Side-chain replacements in a minibinder against an immunity protein 43 domain

The target is an immunity protein 43 domain-containing protein from Pseudomonadales.

Target sequence: MNFYAISQKKDVGSHLGLLDAALYDKIYENWGEVEYGYFPWYKNAPVNGGHEKMPAGMVLVGESKKYYFGARSLAEGLYAINEKFYAACVETGVHFIDVVKVDCKVNGGRTDNPIGYYAAVFKSYSPDDVIDLSSKIIGDEYGRMQSFESLMLKKKDSAVFRIDRFSPYIDTLYCTEDFKEKAEALGVLGVEFISLKESDSKGILPL

Starting minibinder sequence: SEQKRREVAELRRLLAEAKPYLSKLLFGFLNGQIETLAGTPDSGDPDTVYRSYVRIRNSIMMVLDDARQ

Here is the predicted structure of the unmutated complex.
Amino acid sequence: MNFYAISQKKDVGSHLGLLDAALYDKIYENWGEVEYGYFPWYKNAPVNGGHEKMPAGMVLVGESKKYYFGARSLAEGLYAINEKFYAACVETGVHFIDVVKVDCKVNGGRTDNPIGYYAAVFKSYSPDDVIDLSSKIIGDEYGRMQSFESLMLKKKDSAVFRIDRFSPYIDTLYCTEDFKEKAEALGVLGVEFISLKESDSKGILPL
Amino acid sequence: SEQKRREVAELRRLLAEAKPYLSKLLFGFLNGQIETLAGTPDSGDPDTVYRSYVRIRNSIMMVLDDARQ
């Protein structure tokens, strides 16, 4: 049974590294006057211990001329995914914790992006539920999972998921082979599927 | 806490180094994340502070690493 880490990939409309786009509640003329946190519904989420439902009407605003990337992180646990990546999720039976369609503006908000995007929150599994004991995971002195030499996963009911308590160095989306094959068949750009059977964590560039 | 204060100072320095490679929008976004981290109460989950620090630092280092190519 093969599982994959979803990693950044350089493609048309998908440069490596920091995404030059951010999620906002609307277009602003002066970004320097925008309050901290483009997720105001998340202001109390850490205190309340849960996800608050995402509002309608959000906009992804980017500085590039166009985006085609399949998936990228916007914040802890929150991803921008394009229509093809979303379709692969639906066709493989991914259960989103939350997902909303967002507008996507490019050139600093002046024009529409050629394709649509969603903001999505995925199921995150407890390490005890999803990580096989044969895995070789390297932690810090506080037990935080920082890297792995090998990561063996048990089958779960979602085709795309996160794993709780993974550090930002390895905190990305993980997926089944069925999802990988569907995403490739649909021509999803800007992502690379790294086989966990053949790779340590060093080969992964988290979304 | 003193650890968070040192981490915030490091992030501000790294952001200043990355500034020539960032648009005004992206600079403002990263600066906002740093100031949000700086304002996070010490009574919160220390793991949340750590994860936020590492995420921001990694974002800035990606910019700097890309610029060196």
């Amino acid at each position: 049974m093969n599982f994959y880490a979803i990693s950044q990939k350089k493609d048309v409309g998908s440069h490596l590294g920091l995404l030059d786009a951010a999620l906002y509640d609307k277009i602003y003329e002066n970004w320097g006057e925008v309050e901290y946190g483009y997720f105001p519904w998340y202001k109390n989420a850490p205190v309340n211990g849960g996800h608050e439902k995402m509002p309608a009407g959000m906009v992804l605003v980017g500085e590039s001329k166009k985006y085609y990337f399949g998936a990228r992180s916007l914040a802890e646990g929150l991803y921008a995914i394009n229509e093809k990546f979303y379709a692969a999720c639906v066709e493989t039976g991914v259960h989103f914790i939350d997902v909303v369609k967002v507008d996507c503006k490019v050139n600093g908000g002046r024009t529409d992006n050629p394709i649509g995007y969603y903001a999505a929150v995925f199921k995150s599994y407890s390490p005890d539920d999803v990580i096989d004991l044969s895995s070789k995971i390297i932690g810090d002195e506080y037990g935080r999972m920082q890297s792995f030499e090998s990561l063996m996963l048990k089958k779960k009911d979602s085709a795309v998921f996160r794993i709780d308590r993974f550090s930002p160095y390895i905190d990305t989306l993980y997926c089944t082979e069925d999802f990988k094959e569907k995403a490739e068949a649909l021509g999803v750009l800007g992502v690379e599927f790294i086989s966990l059977k053949e790779s340590d964590s060093k080969g992964i560039l988290p979304l | 806490s003193e650890q968070k204060r040192r981490e915030v100072a490091e992030l501000r320095r790294l952001l200043a180094e990355a500034k020539p490679y960032l648009s005004k929008l992206l600079f403002g976004f990263l600066n906002g994340q740093i100031e949000t981290l700086a304002g996070t109460p010490d009574s919160g989950d220390p793991d949340t502070v750590y994860r936020s620090y590492v995420r921001i630092r990694n974002s800035i280092m990606m910019v700097l690493d890309d610029a060196r190519q």

All structures and binding outcomes described here are computed rather than measured.

Trial 1 makes the replacement T40W in a binder loop, where threonine has no consistent target contact. The variant should bind more tightly than the starting design, and it is carried forward. W40 lies against target Y42 and P46 and hydrogen-bonds to the backbone of Y42 and K43. The large indole probably reaches a surface that threonine cannot.

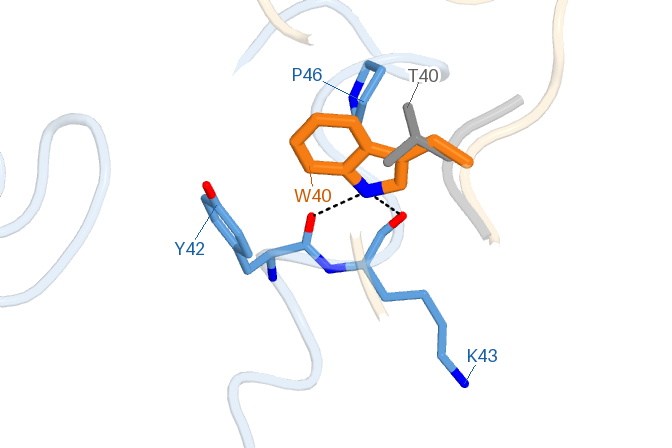
T40W near target Y42, K43 and P46, with the old binder overlaid on the new pose, the old side chain gray, the new one orange and target residues blue. Dashes in these pictures mark polar contacts in a single prediction; the text goes by what most predictions agree on, which may be fewer bonds.

Trial 2 tests L26F+D45S. Binder L26 rests against target D20, and binder D45 grazes target P46. Predicted affinity falls sharply versus the best design so far, and the pair is dropped. The variant cannot be placed reliably, so contacts do not show which replacement is responsible.

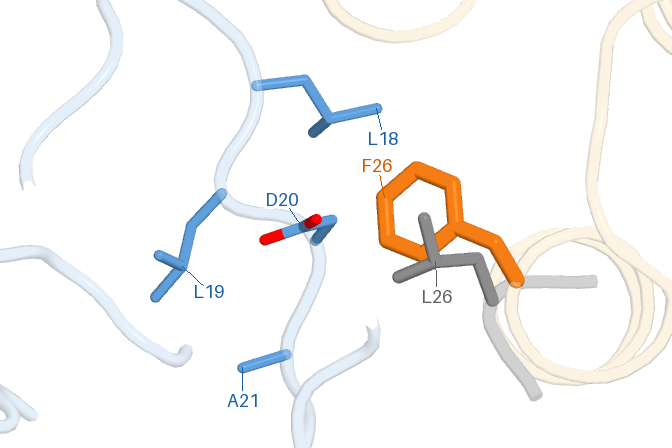
L26F beside target L18, L19, D20 and A21.

Trial 3, L26R+N31S, changes the same leucine along with binder N31, which has no stable target partner. The modelled complex seems much more loosely bound. R26 contacts target L18 and D20, S31 brushes target Y36, and binder T36 loses its packing against target Y42. A charge beside the nonpolar L18 may be unfavorable, but the two replacements cannot be separated.

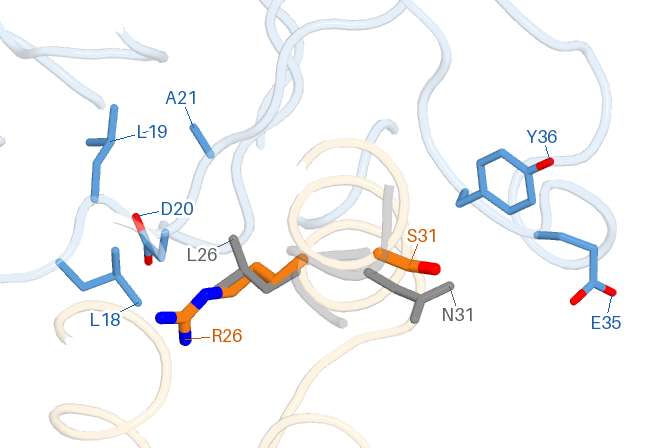
L26R+N31S with target L18, D20, E35 and Y36.

Trial 4 makes L25N in the binder's second helix, where leucine sits against target Y24, V61 and E63. The variant should bind less tightly than the best design so far. N25 keeps only a marginal contact with E63, suggesting that a short polar side chain cannot cover this patch.

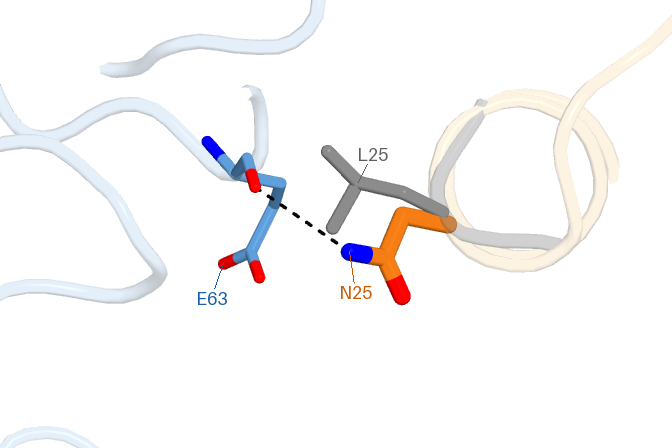
L25N near target E63, with the old binder overlaid on the new pose.

Trial 5 tests N31F, at the second-helix position that lacks a lasting target contact. Predicted affinity is greatly diminished. F31 also finds no steady partner, so the contacts do not explain the loss.

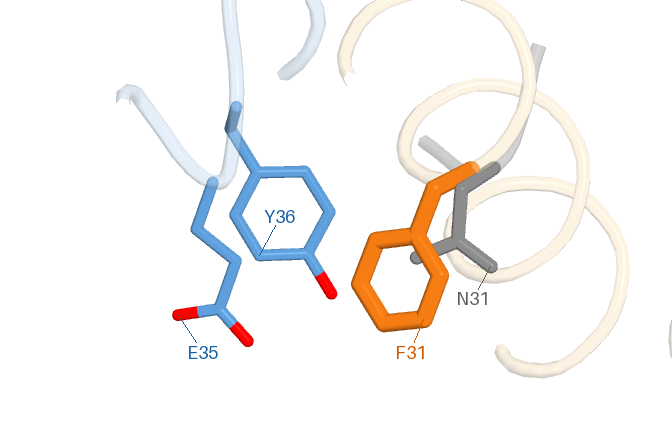
N31F with target E35 and Y36.

Trial 6 makes R55E in the binder's third helix, where arginine lightly touches target S73, A75, E76 and P168. The modelled complex seems far more loosely bound. Its geometry is uncertain, but repulsion between the new glutamate and the nearby target acids E76 and D171 is a plausible cause.

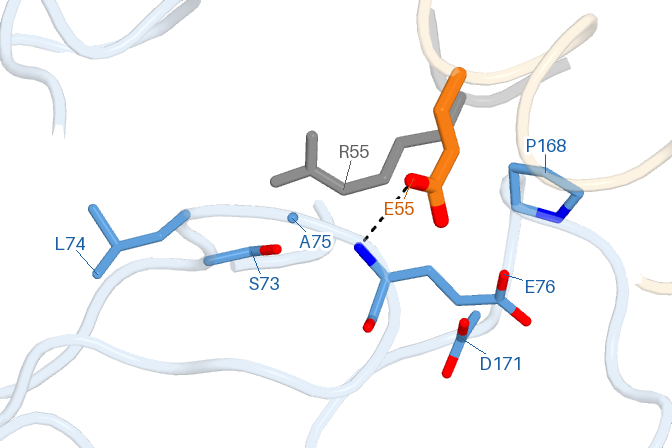
R55E among target S73, A75, E76, P168 and D171.

Trial 7 combines L25R+N31L, replacing the leucine that covers target Y24, V61 and E63 and the unpartnered asparagine. The variant should bind less tightly than the best design so far. R25 keeps those contacts, reaches target A22, forms a salt bridge with E63, and hydrogen-bonds to Y24 and the backbone of target G108. L31 only skims target Y36. Elsewhere, binder D47 gains a salt bridge with target R144, while binder M62 loses its packing against target L18. Given trial 5, the change at position 31 may outweigh the added bonds.

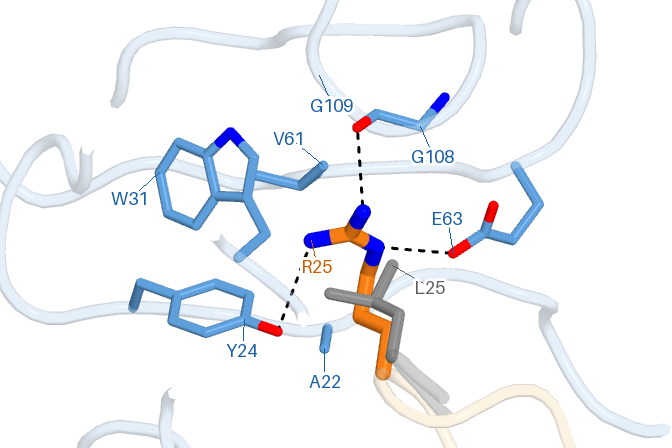
L25R with target A22, Y24, V61, E63 and G108.

Trial 8 tests N31E+M62V, changing the same asparagine and a third-helix methionine that lies against target G17 and L18. Predicted affinity drops steeply. No dependable binding geometry emerges. Valine may lack the reach of methionine, although replacing N31 could also account for the loss.

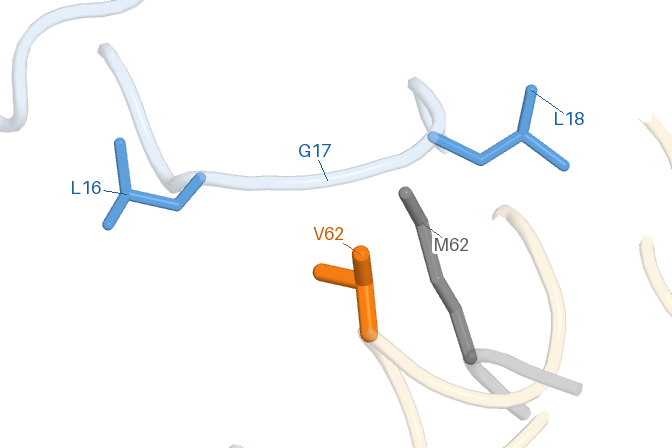
M62V beside target L16, G17 and L18.

Trial 9 makes S59Y in the third helix, where serine just reaches target L18. The modelled complex seems much more loosely bound. The new contacts are uncertain, but there may be too little room for an aromatic ring.

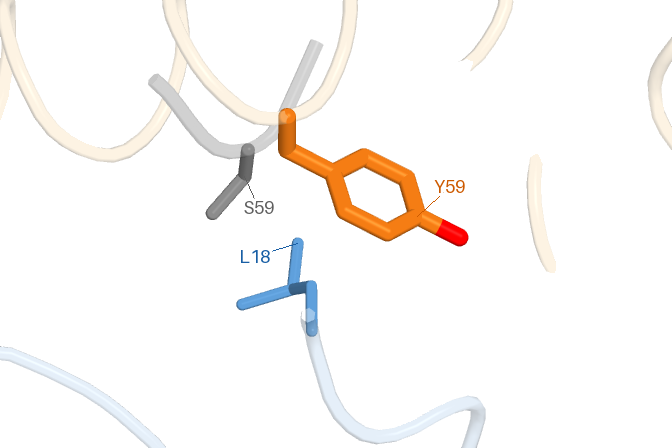
S59Y next to target L18.

Trial 10 tests L25N+T36D. Binder L25 covers target Y24, V61 and E63, and binder T36, further along the same helix, meets target Y42 and K43. The variant should bind far less tightly than the best design so far. It has no reliable placement, but the loss is larger than with L25N alone, suggesting that aspartate adds a penalty, perhaps by putting a charge against the Y42 ring.

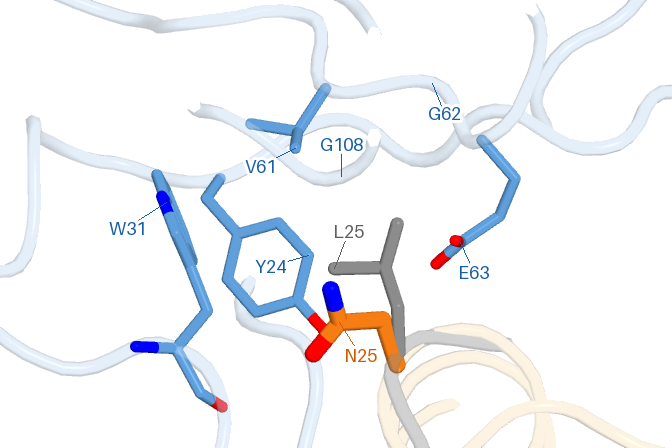
L25N near target Y24, V61 and E63, with the variant overlaid on the earlier design's pose.

Trial 11 makes D45E+D47G. Binder D45 grazes target P46, and binder D47 lightly contacts target R144 and R165. Predicted affinity is much lower, leaving the T40W variant as the best design so far. The new arrangement is unresolved. Glycine may destabilize the third helix, and it removes an acid near two arginines, but neither replacement is tested alone.

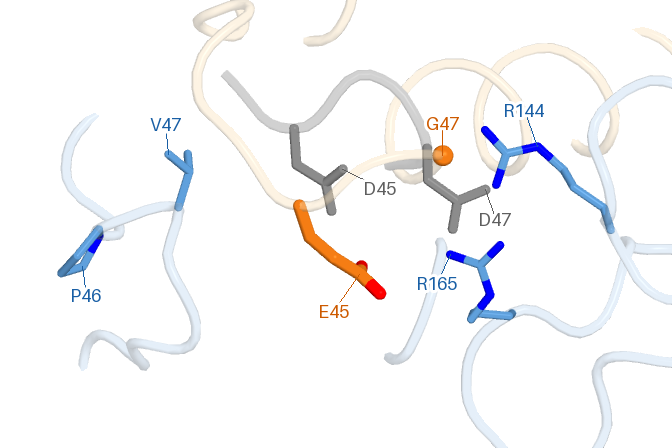
D45E+D47G with target P46, V47, R144 and R165.

Trial 12 makes R51N in the third helix. The arginine contacts target P168 and forms a salt bridge with target E76, but also sits near the like-charged target R162. The modelled complex seems more tightly bound, and R51N is kept. N51 still meets E76 and P168 and hydrogen-bonds to the backbone of target F166. Binder L25, L26 and F29 gain contacts with target W31, E63 and L23, respectively, while binder Y50 loses its hydrogen bond to target Q146. Relief of repulsion and the new backbone bond may more than repay the lost salt bridge.

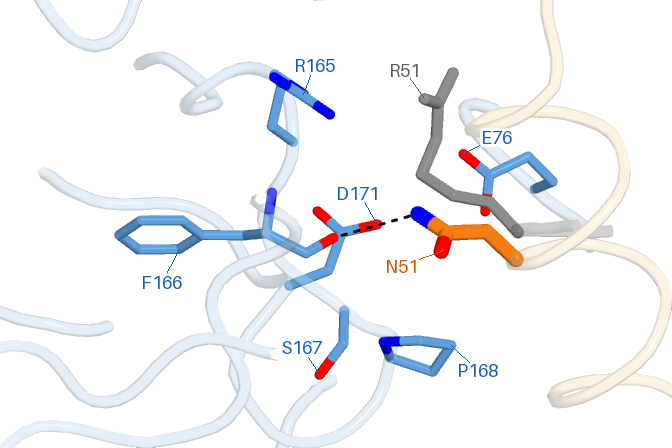
R51N with target E76, F166 and P168.

Trial 13 tests G44V+R55S. Binder G44, in a loop, has no persistent target contact, while binder R55 now hydrogen-bonds to target S73 and lies against target E76 and P168. The variant should bind more tightly than the best design so far, and both replacements are kept. V44 covers target P46 and V47, and S55 hydrogen-bonds to target D171 and the E76 backbone. The binder also shifts: its S23, L25 and F29 gain contacts with target E63, A21 and G37, respectively. Binder L25 loses target W31 and a backbone hydrogen bond to target Y24, and binder L26 leaves E63. Nonpolar packing by valine and close hydrogen bonding by serine may both contribute.

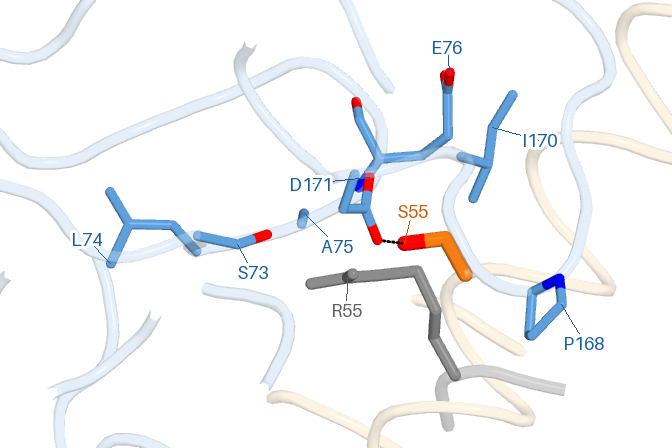
R55S among target S73, E76, P168 and D171.

Trial 14 makes F29I in the second helix, where the ring nestles against target A22, L23, G37 and F39. Predicted affinity is diminished, so F29 stays. I29 touches target Y36 in place of L23, while binder S23 loses target E63 and binder L25 loses target A21 and V61. The smaller, branched side chain probably fills this largely nonpolar site less well.

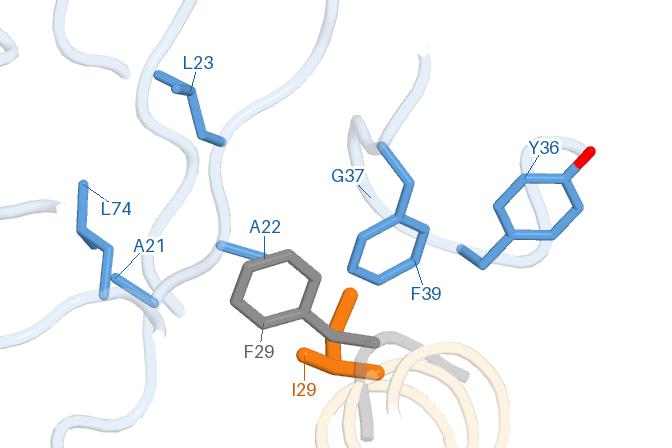
F29I with target A22, L23, Y36, G37 and F39.

Trial 15 combines L25R+T36I. Binder L25 contacts target A21, A22, Y24, V61 and E63, and binder T36 meets target Y42 and K43. The modelled complex seems more tightly bound, and the pair is kept. R25 again forms the E63 salt bridge and hydrogen bonds to Y24 and the target G108 backbone, while I36 retains the threonine's partners. Binder Q33 gains a hydrogen bond to the backbone of target L74, and binder F29 loses target G37. Arginine probably supplies both packing and polar bonds, and isoleucine may better suit the Y42 ring. The contrast with trial 7 is consistent with a cost from N31L, although the backgrounds differ and L25R is never isolated.

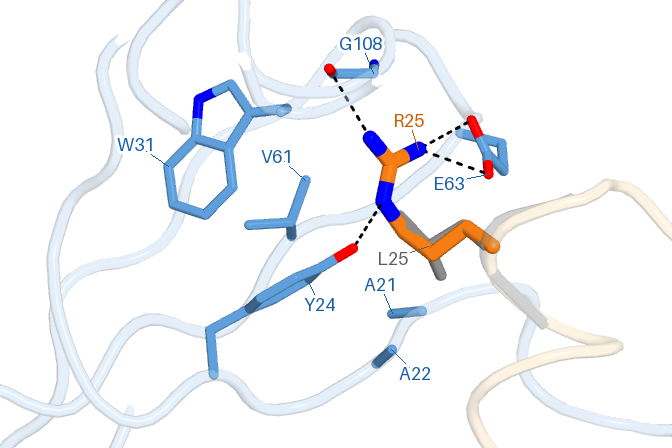
L25R with target A21, A22, Y24, V61, E63 and G108.

The best design overall is that of trial 15, carrying L25R+T36I+T40W+G44V+R51N+R55S. It is predicted to bind far more tightly than the start, with a confidently modelled interface.

Final sequence: SEQKRREVAELRRLLAEAKPYLSKRLFGFLNGQIEILAGWPDSVDPDTVYNSYVSIRNSIMMVLDDARQ

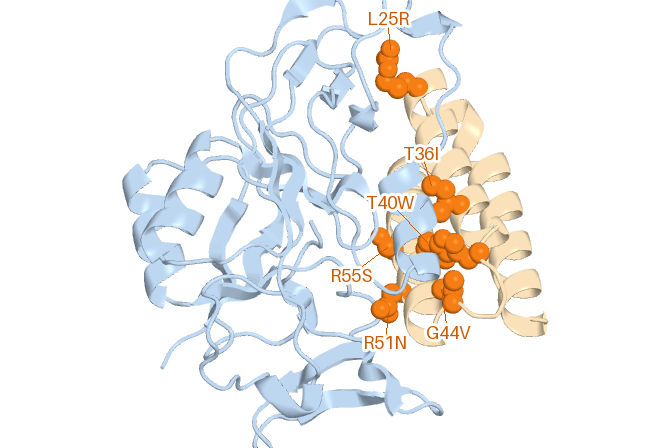
The whole final complex, with the target pale blue, the binder pale orange and side chains that differ from the start as orange spheres.

On the binder's second helix, the predictions favor a long side chain at 25 that covers target Y24 and V61 and can pair with E63, leucine at 26 against target L18 and D20, and an aromatic ring at 29 against target L23 and F39. Nonpolar side chains at binder 36, 40 and 44 suit target Y42, K43, P46 and V47, with the clearest evidence for W40. On the third helix, the predictions favor compact, neutral hydrogen-bonding residues at 51 and 55 near target E76 and D171, with D47 kept near target R165 and M62 against target G17 and L18. They disfavor asparagine at binder 25, isoleucine at 29, an acid at 55 and probably at 36, tyrosine at 59, and every tested variant that replaces N31.